# Nanobody design against a polymerase nucleotidyl transferase domain

The target is a polymerase nucleotidyl transferase domain-containing protein from the Parcubacteria group.

Target sequence: MSQLSKQDKNALDEFKKKLADSSKYDLPNLILFGSKARGNARKNSDLDLLIIFKKLTPQKRWLVSDLATEIFLEREIDISPHVYSKKEYEDFLKLQTPFTLSIKKEGITV

Starting nanobody, numbered sequentially along the chain: QVQLVESGGGLVQPGRSLRLSCAASGYDFELFSYAWYRQAPGKQRELVASINFFGDTDYADSVKGRFTISRDNGKNTVYLQMNSLKPEDTAVYYCNVGFRLYWGQGTQVTVSS

Predicted starting complex, target first:
Amino acid sequence: MSQLSKQDKNALDEFKKKLADSSKYDLPNLILFGSKARGNARKNSDLDLLIIFKKLTPQKRWLVSDLATEIFLEREIDISPHVYSKKEYEDFLKLQTPFTLSIKKEGITV
Amino acid sequence: QVQLVESGGGLVQPGRSLRLSCAASGYDFELFSYAWYRQAPGKQRELVASINFFGDTDYADSVKGRFTISRDNGKNTVYLQMNSLKPEDTAVYYCNVGFRLYWGQGTQVTVSS
Repeated sequence: MSQLSKQDKNALDEFKKKLADSSKYDLPNLILFGSKARGNARKNSDLDLLIIFKKLTPQKRWLVSDLATEIFLEREIDISPHVYSKKEYEDFLKLQTPFTLSIKKEGITV
Repeated sequence: QVQLVESGGGLVQPGRSLRLSCAASGYDFELFSYAWYRQAPGKQRELVASINFFGDTDYADSVKGRFTISRDNGKNTVYLQMNSLKPEDTAVYYCNVGFRLYWGQGTQVTVSS
């Protein structure tokens, strides 16, 4: 299992806190995936996050994008968000592609 | 750090128009989303209109067709054009960046005969 750097953990913690503060009534689930979840990240690899809201609105997508931008400007850590509603995520998993199977195997709830 | 200052509120008769301005200061104005919220006495603050980096907009159902949000990246300013005002639009209006819990003083809009 890859270890997140201290800088990665600090960025992720701030991202989670700010997201929770702005999404009080629909607190999303976050799943780390990709190379940092697998433990084979290259230098400067993104933090790949699935972000799953119970219900999705344009404003929630824009909030997530703005927060990722803010974290990059402040900490130079690149968070790559992938935003779904719960229904979209469940439908996505039904496709059973190599990608969705890798999320099931290697994804880390954070 | 982005600071936001709202202006343009006032007392108007029903059916009239107002244009609210939100002057933003700070780094990287053009990279973020902006929104207008409003809060009537005794009610919760509600989202009225929003605009993202690309200029895509979204509106509360109660204001669709009457209100228009816009941004001027050259002037670091977000606008809310409010047409066909109704007494139900009476509220303090707040500008917001990034849908965060940062609130300024707001600007009062009162629609009354």

All structures and effects on binding here are a prediction model's informed guesses, not measurements.

## The nanobody's CDR3 and CDR2 loops

With Thr57Asp, Gly98Asn and Leu101Asp in the nanobody, is predicted binding stronger or weaker? Much weaker. Originally, Thr57 in CDR2 grazes the target's Trp62, while in CDR3 Gly98 grazes its Leu63 and Asp66, and Leu101 rests against its Asp21. The variant cannot be placed reliably, so no single edit can be blamed.

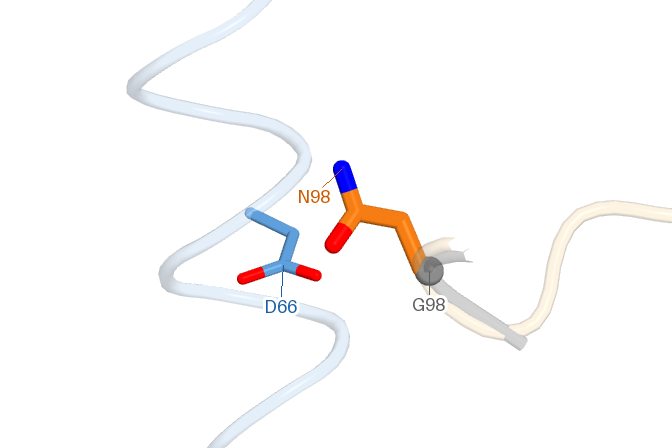
Gly98Asn near the target's Asp66, overlaid on the earlier pose, with the old side chain gray, the new one orange and target residues blue. Throughout, dashed lines are the polar contacts of just the one model drawn; the text counts only contacts that most of the models share.

How does Gly98Asn alone affect the computed favourability of binding? It drops sharply, again without a dependable pose. Glycine has no side chain and allows unusual backbone angles, so asparagine may be hard to accommodate in the loop as it stands. The starting design remains the best design so far.

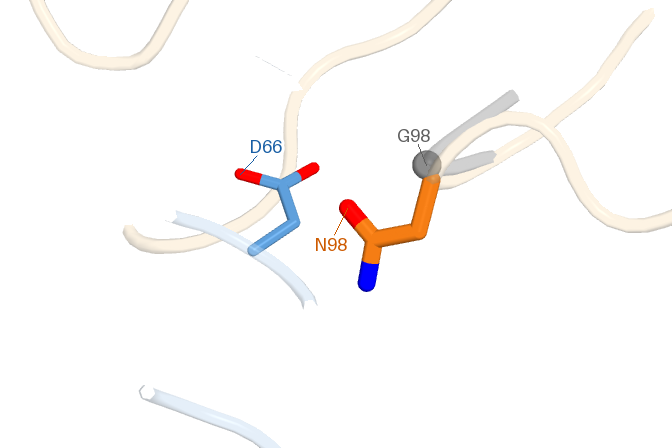
Gly98Asn and the target's Asp66, overlaid on the earlier pose.

If we make Asn52Ala, Asp58Phe and Leu101Lys, do we lose predicted affinity? Yes, a great deal. In CDR2, Asn52 lies against the target's Trp62 and Asp58 hydrogen-bonds to its Gln59. Alanine offers less surface, phenylalanine's ring cannot make that bond, and lysine replaces the leucine beside the target's Asp21. The model settles on no pose that would separate these effects.

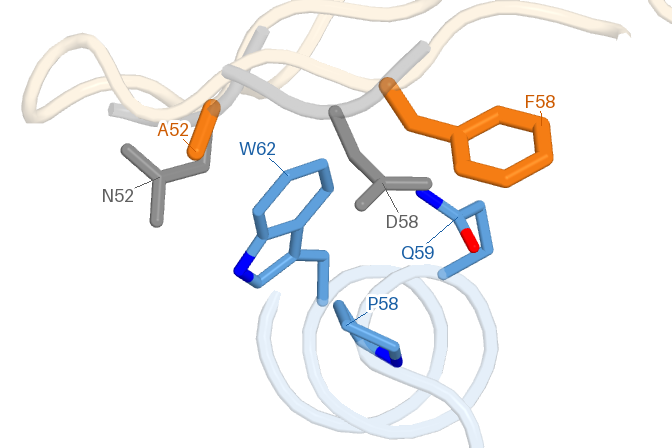
Asp58Phe and Asn52Ala with the target's Pro58, Gln59 and Trp62.

Does combining Gly98Asn, Phe99Met and Leu101Asp make modelled binding stronger or weaker? Much stronger, and all three edits are carried forward. Asn98 now lies against the target's Gln59 and hydrogen-bonds to its backbone. Phe99 contacted the target's Gln59, Trp62 and Leu63, with a backbone hydrogen bond to Ser22; Met99 contacts Gln59, Lys60 and Leu63. Asp101 just reaches the target's Lys24, and the nanobody's Arg100 leaves the target's Leu67 and similarly charged Lys18.

Since Gly98Asn alone scores poorly, its effect depends on its companions. Flexible methionine may give it room that the rigid ring denied, but no edit can take sole credit.

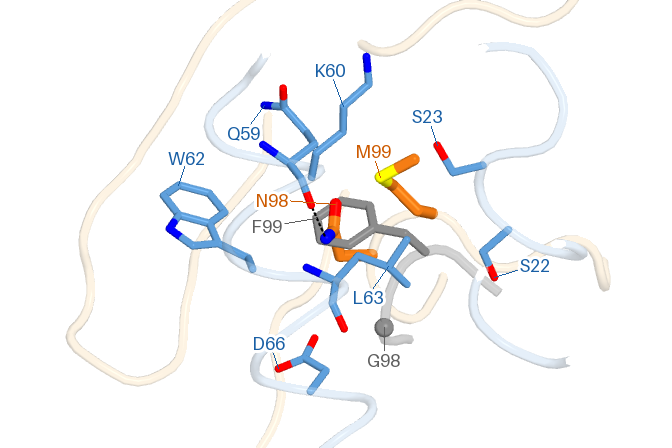
Phe99Met and Gly98Asn with the target's Ser22, Gln59, Lys60, Trp62 and Leu63.

## Around the target's Gln59 and Glu70

What does Asp58Lys do to the predicted favourability of binding? It falls steeply from that of the new best design so far, leaving the pose uncertain. The nanobody's Asp58 sits against the target's Pro58 and hydrogen-bonds to its Gln59. Lysine is longer, positive and unable to accept a hydrogen bond, so it probably cannot fill the same role.

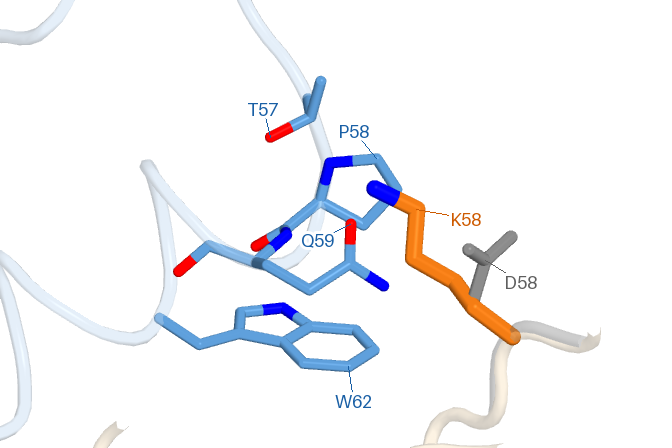
Asp58Lys near the target's Pro58, Gln59 and Trp62, overlaid on the earlier pose.

Do Leu31Ser, Asp58Arg and Arg100Lys cost us predicted affinity? Yes, heavily, and no reliable complex emerges. Serine shrinks the CDR1 side chain that touches the target's Thr69, arginine replaces the acidic partner of its Gln59, and lysine alters the nanobody's salt bridge to its Glu70. The result agrees with Asp58Lys, although any of the three could contribute.

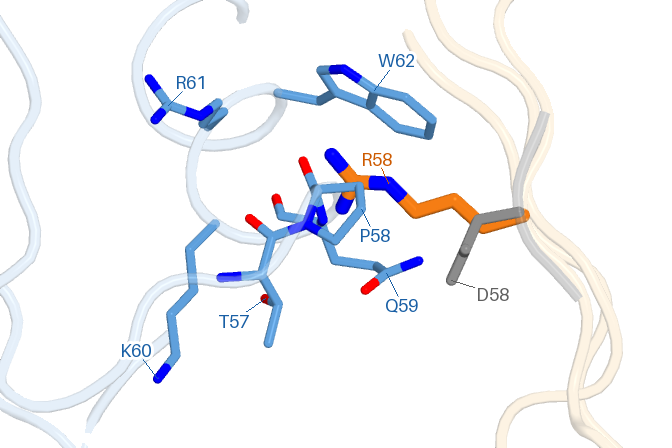
Asp58Arg near the target's Pro58, Gln59 and Arg61, overlaid on the earlier pose.

Is the Arg100Ile variant expected to bind more strongly or more weakly? Far more weakly, with no trustworthy placement. Arg100 in CDR3 forms a salt bridge with Glu70 on a target helix. Short, uncharged isoleucine cannot replace it, which suggests that this charge pair helps anchor the nanobody.

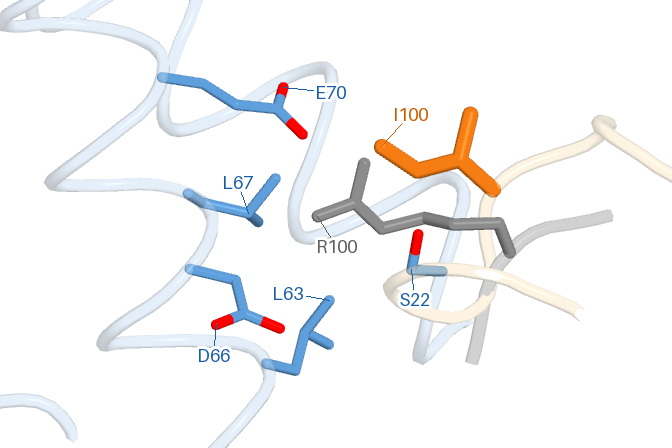
Arg100Ile near the target's Leu67 and Glu70, overlaid on the earlier pose.

How do Ser50Ile, Thr57Asp and Asp58Pro change the computed favourability of binding? It goes far down, and the pose is unresolved. The nanobody's Ser50 and Asp58 both hydrogen-bond to the target's Gln59, and neither new side chain can do so. Losing both bonds is a plausible cause, though proline may also distort the backbone, and Asp57 adds charge near the target's Trp62.

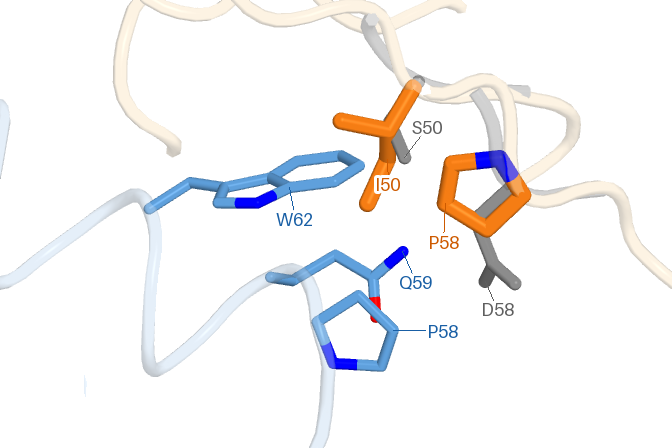
Asp58Pro and Ser50Ile near the target's Pro58, Gln59 and Trp62, overlaid on the earlier pose.

## The nanobody's CDR1 and CDR2 loops

If we make Leu31Trp, does predicted affinity fall? Yes, by a lot. Leu31 in CDR1 rests against the target's Thr69, whereas the variant has no dependable pose. Tryptophan offers more hydrophobic surface, but its rigid double ring may be too bulky to sit against this helix.

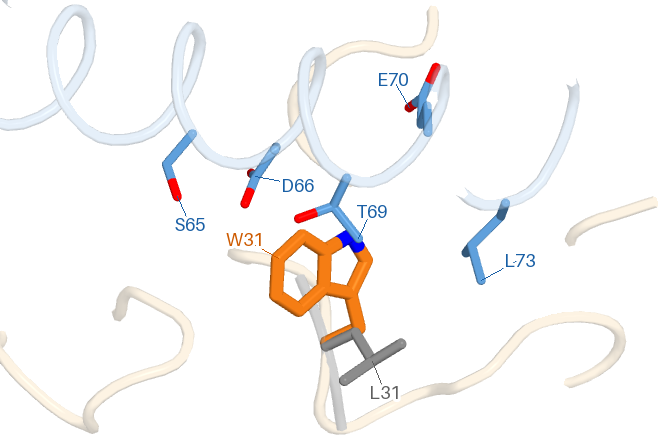
Leu31Trp near the target's Thr69 and Leu73, overlaid on the earlier pose.

With Phe32Trp, Ser33Glu and Asn52Gln, is modelled binding stronger or weaker? Much weaker, and the model cannot place the variant reliably. The nanobody's Phe32 covers the target's Asp66, Thr69, Glu70 and Leu73, Ser33 hydrogen-bonds to Asp66 through both backbone and side chain, and Asn52 touches Trp62. All three edits add bulk, and glutamate would also put a negative charge beside Asp66. Crowding or repulsion could explain the loss.

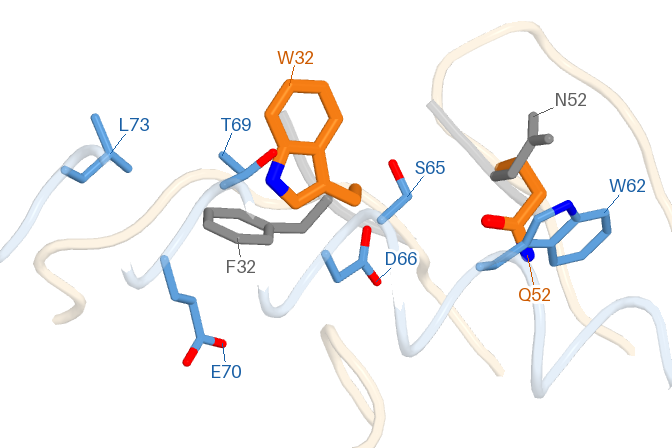
Phe32Trp and Asn52Gln near the target's Trp62, Asp66 and Leu73, overlaid on the earlier pose.

How does Phe53Ser affect the predicted favourability of binding? It goes up, and the edit joins the best design so far. Neither phenylalanine nor serine at this CDR2 position touches the target consistently, so the contacts do not explain the gain. An indirect effect on the loop's shape is possible.

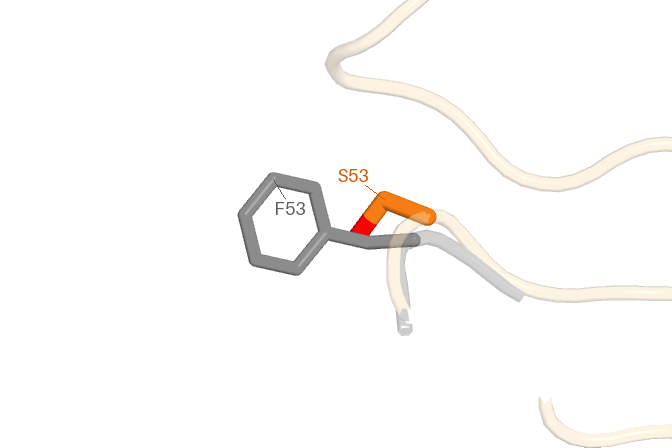
Phe53Ser, with no target residue close enough to be drawn.

## Across the target's helical face

Do we lose predicted affinity with Met99Leu? Yes, it falls. Met99 in CDR3 touches the target's Ser23, Gln59, Lys60 and Leu63. Leucine keeps the last three and gains a backbone hydrogen bond to the target's Ser22, but loses Ser23. Methionine's longer, unbranched chain may fit this space better than either leucine or the original phenylalanine.

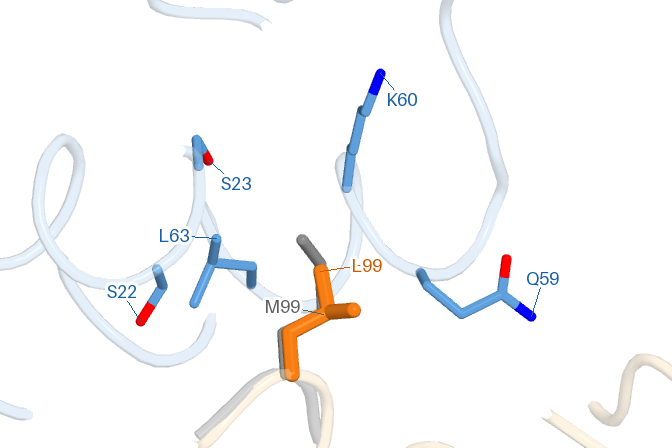
Met99Leu with the target's Ser22, Ser23, Gln59, Lys60 and Leu63.

Do Ser33Thr, Ser50Leu and Arg100Lys make computed binding stronger or weaker? Much weaker. Thr33 keeps the hydrogen bonds to the target's Asp66 and adds contact with its Trp62. Lys100 keeps the salt bridge to its Glu70 but approaches its positive Lys18. Leu50 touches the target's Gln59 and Trp62 without serine's hydrogen bond.

The pose shifts: the nanobody's Asp58 also loses its bond to Gln59, Asn98 no longer nestles against that residue, and Met99 leaves the target's Ser23. Disruption around Gln59 is a likely contributor, though the edits are not separated.

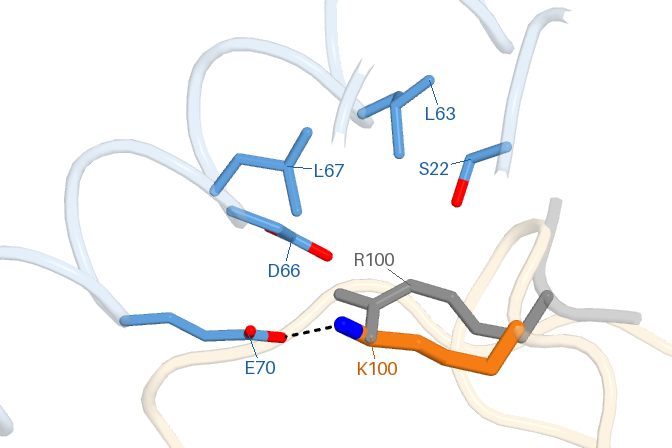
Arg100Lys with the target's Ser22, Leu67 and Glu70.

What happens to the predicted favourability of binding with Leu31Asp, Asp56Gly and Asn98Tyr? It drops sharply. The old side chains met the target's Thr69, Trp62 and Gln59, respectively. The nanobody now adopts a different pose, with Tyr98 against the target's Ala20 and Leu27, and Asp31 and Gly56 only brushing its Asp26 and Asn29. These new contacts appear to be a poor substitute for the old site.

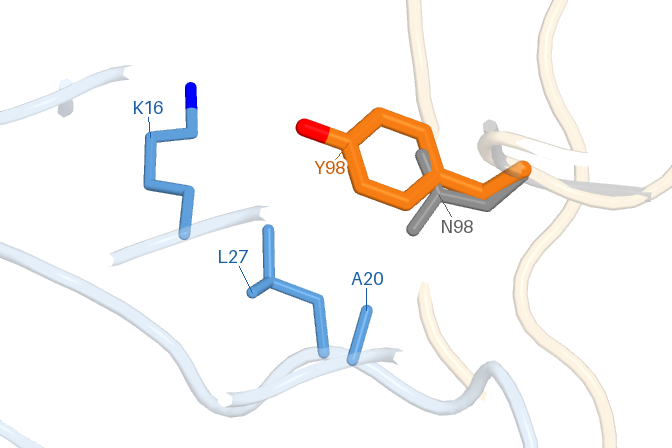
Asn98Tyr with the target's Lys16, Ala20 and Leu27, the old binder overlaid on the new pose.

If we make Leu31Ile, Ser33Leu and Asp56Glu, is predicted affinity lost? Yes, much of it, along with any reliable pose. Isoleucine reshapes the contact with the target's Thr69, and glutamate lengthens the side chain beside its Trp62. Ser33Leu is the least conservative edit, removing a hydroxyl that bonds to the target's Asp66, but it is not tested alone.

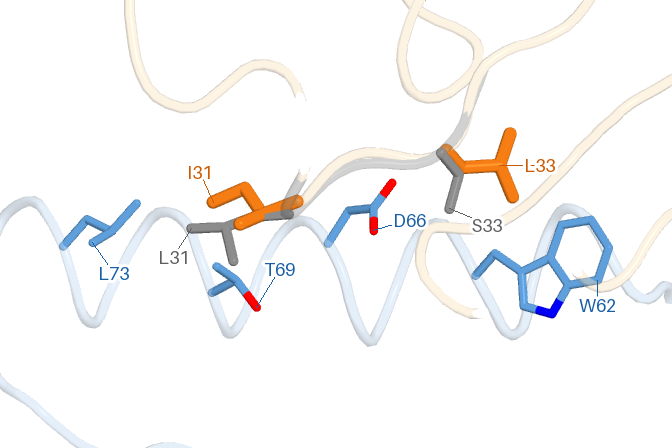
Ser33Leu and Leu31Ile near the target's Asp66, Thr69 and Leu73, overlaid on the earlier pose.

Does Arg100Leu give stronger or weaker modelled binding? Far weaker. Leucine finds hydrophobic partners in the target's Leu63 and Leu67, but the salt bridge to Glu70 is gone. The nanobody's Met99 also loses the target's Ser23 and Lys60, and its Asp58 loses the target's Pro58. Together with Arg100Ile, this suggests that hydrophobic contact cannot replace the charge pair.

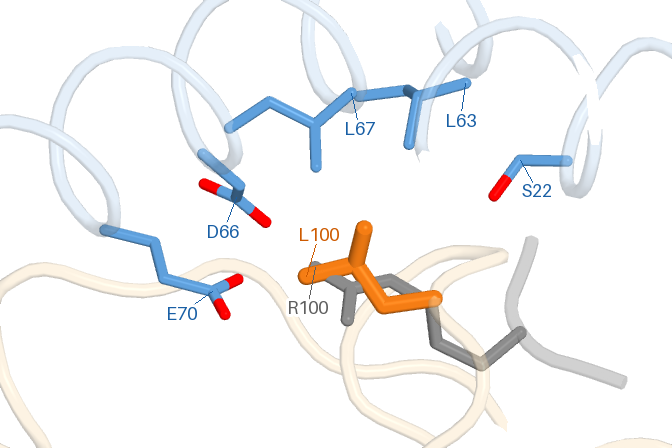
Arg100Leu with the target's Leu63, Leu67 and Glu70.

How does Ser50Arg affect the computed favourability of binding? It falls steeply. Arginine still touches the target's Trp62 but lacks serine's hydrogen bond to Gln59. The pose shifts, pulling the nanobody's Phe32 off the target's Asp66 and Glu70 and bringing its Asp28 near the target's similarly charged Asp78. Its Tyr27 gains contact with the target's Phe72, and Leu31 trades side-chain contact with Thr69 for a backbone hydrogen bond. As with isoleucine and leucine, position 50 seems to have little room for bulk.

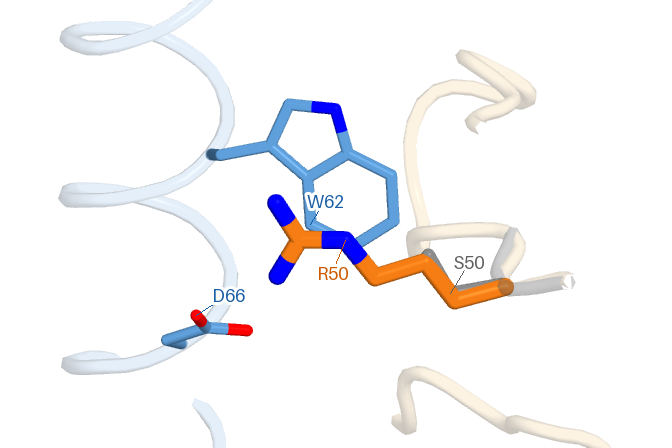
Ser50Arg with the target's Trp62 and Asp66, the old binder overlaid on the new pose.

Do Leu31Ala, Ile51Leu and Asn98Tyr lower predicted affinity? Yes, greatly, and the placement is uncertain. Alanine trims the side chain beside the target's Thr69, leucine replaces a CDR2 residue that only grazes its Trp62, and tyrosine replaces the asparagine bonded to its Gln59 backbone. Both Asn98Tyr variants also change Leu31, so the loss cannot be assigned to tyrosine alone.

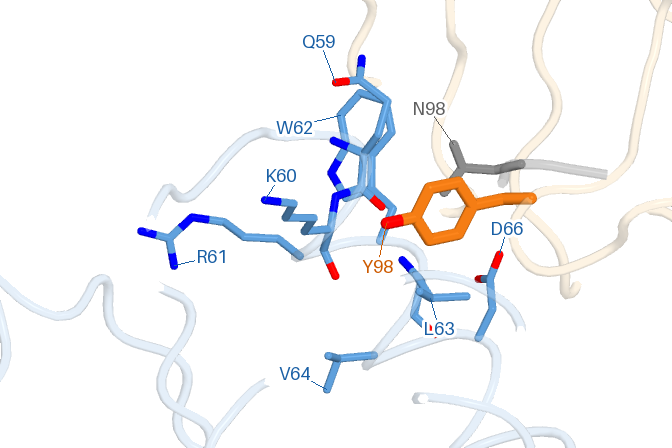
Asn98Tyr near the target's Gln59, Trp62 and Leu63, overlaid on the earlier pose.

## The interface as a whole

The best design overall carries Phe53Ser, Gly98Asn, Phe99Met and Leu101Asp. It is predicted to bind far better than the starting nanobody, with a confidently modelled interface.

Final sequence: QVQLVESGGGLVQPGRSLRLSCAASGYDFELFSYAWYRQAPGKQRELVASINSFGDTDYADSVKGRFTISRDNGKNTVYLQMNSLKPEDTAVYYCNVNMRDYWGQGTQVTVSS

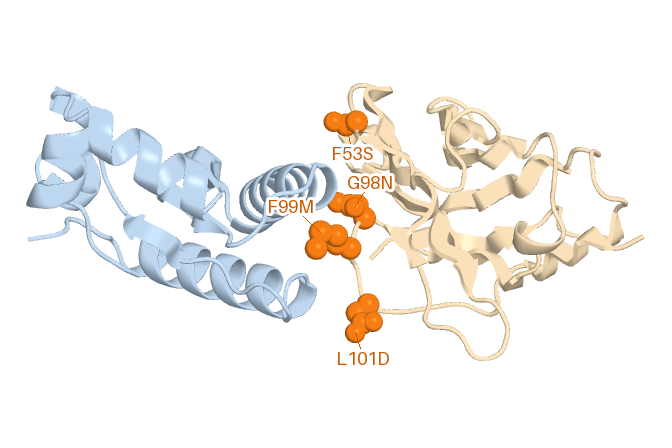
The final complex, with the target pale blue, the nanobody pale orange and the changed side chains as orange spheres.

The predictions favour a nanobody that follows the target's helical face from Pro58 to Glu70. The target's Gln59 draws hydrogen bonds from compact polar side chains, the nanobody's Ser50, Asp58 and Asn98, and also touches framework Leu47. The nanobody's Ser50, Asn52 and Asp56 lie against the target's Trp62. In CDR1, Ser33 bonds to the target's Asp66, while hydrophobic Leu31 and Phe32 cover the helix around Thr69.

In CDR3, the predictions favour flexible Met99 against the target's Ser23, Gln59, Lys60 and Leu63, in combination with Asn98 and Asp101. Arg100 pairs with the target's Glu70, and Asp101 ends up in a salt bridge with its Lys24. Away from the contacts, serine is preferred to phenylalanine at nanobody position 53.

On the nanobody, the predictions argue against bulk at position 50, tryptophan at 31, positive charge at 58 and hydrophobic replacements for Arg100. They also disfavour adding Asn98 on its own to the original loop.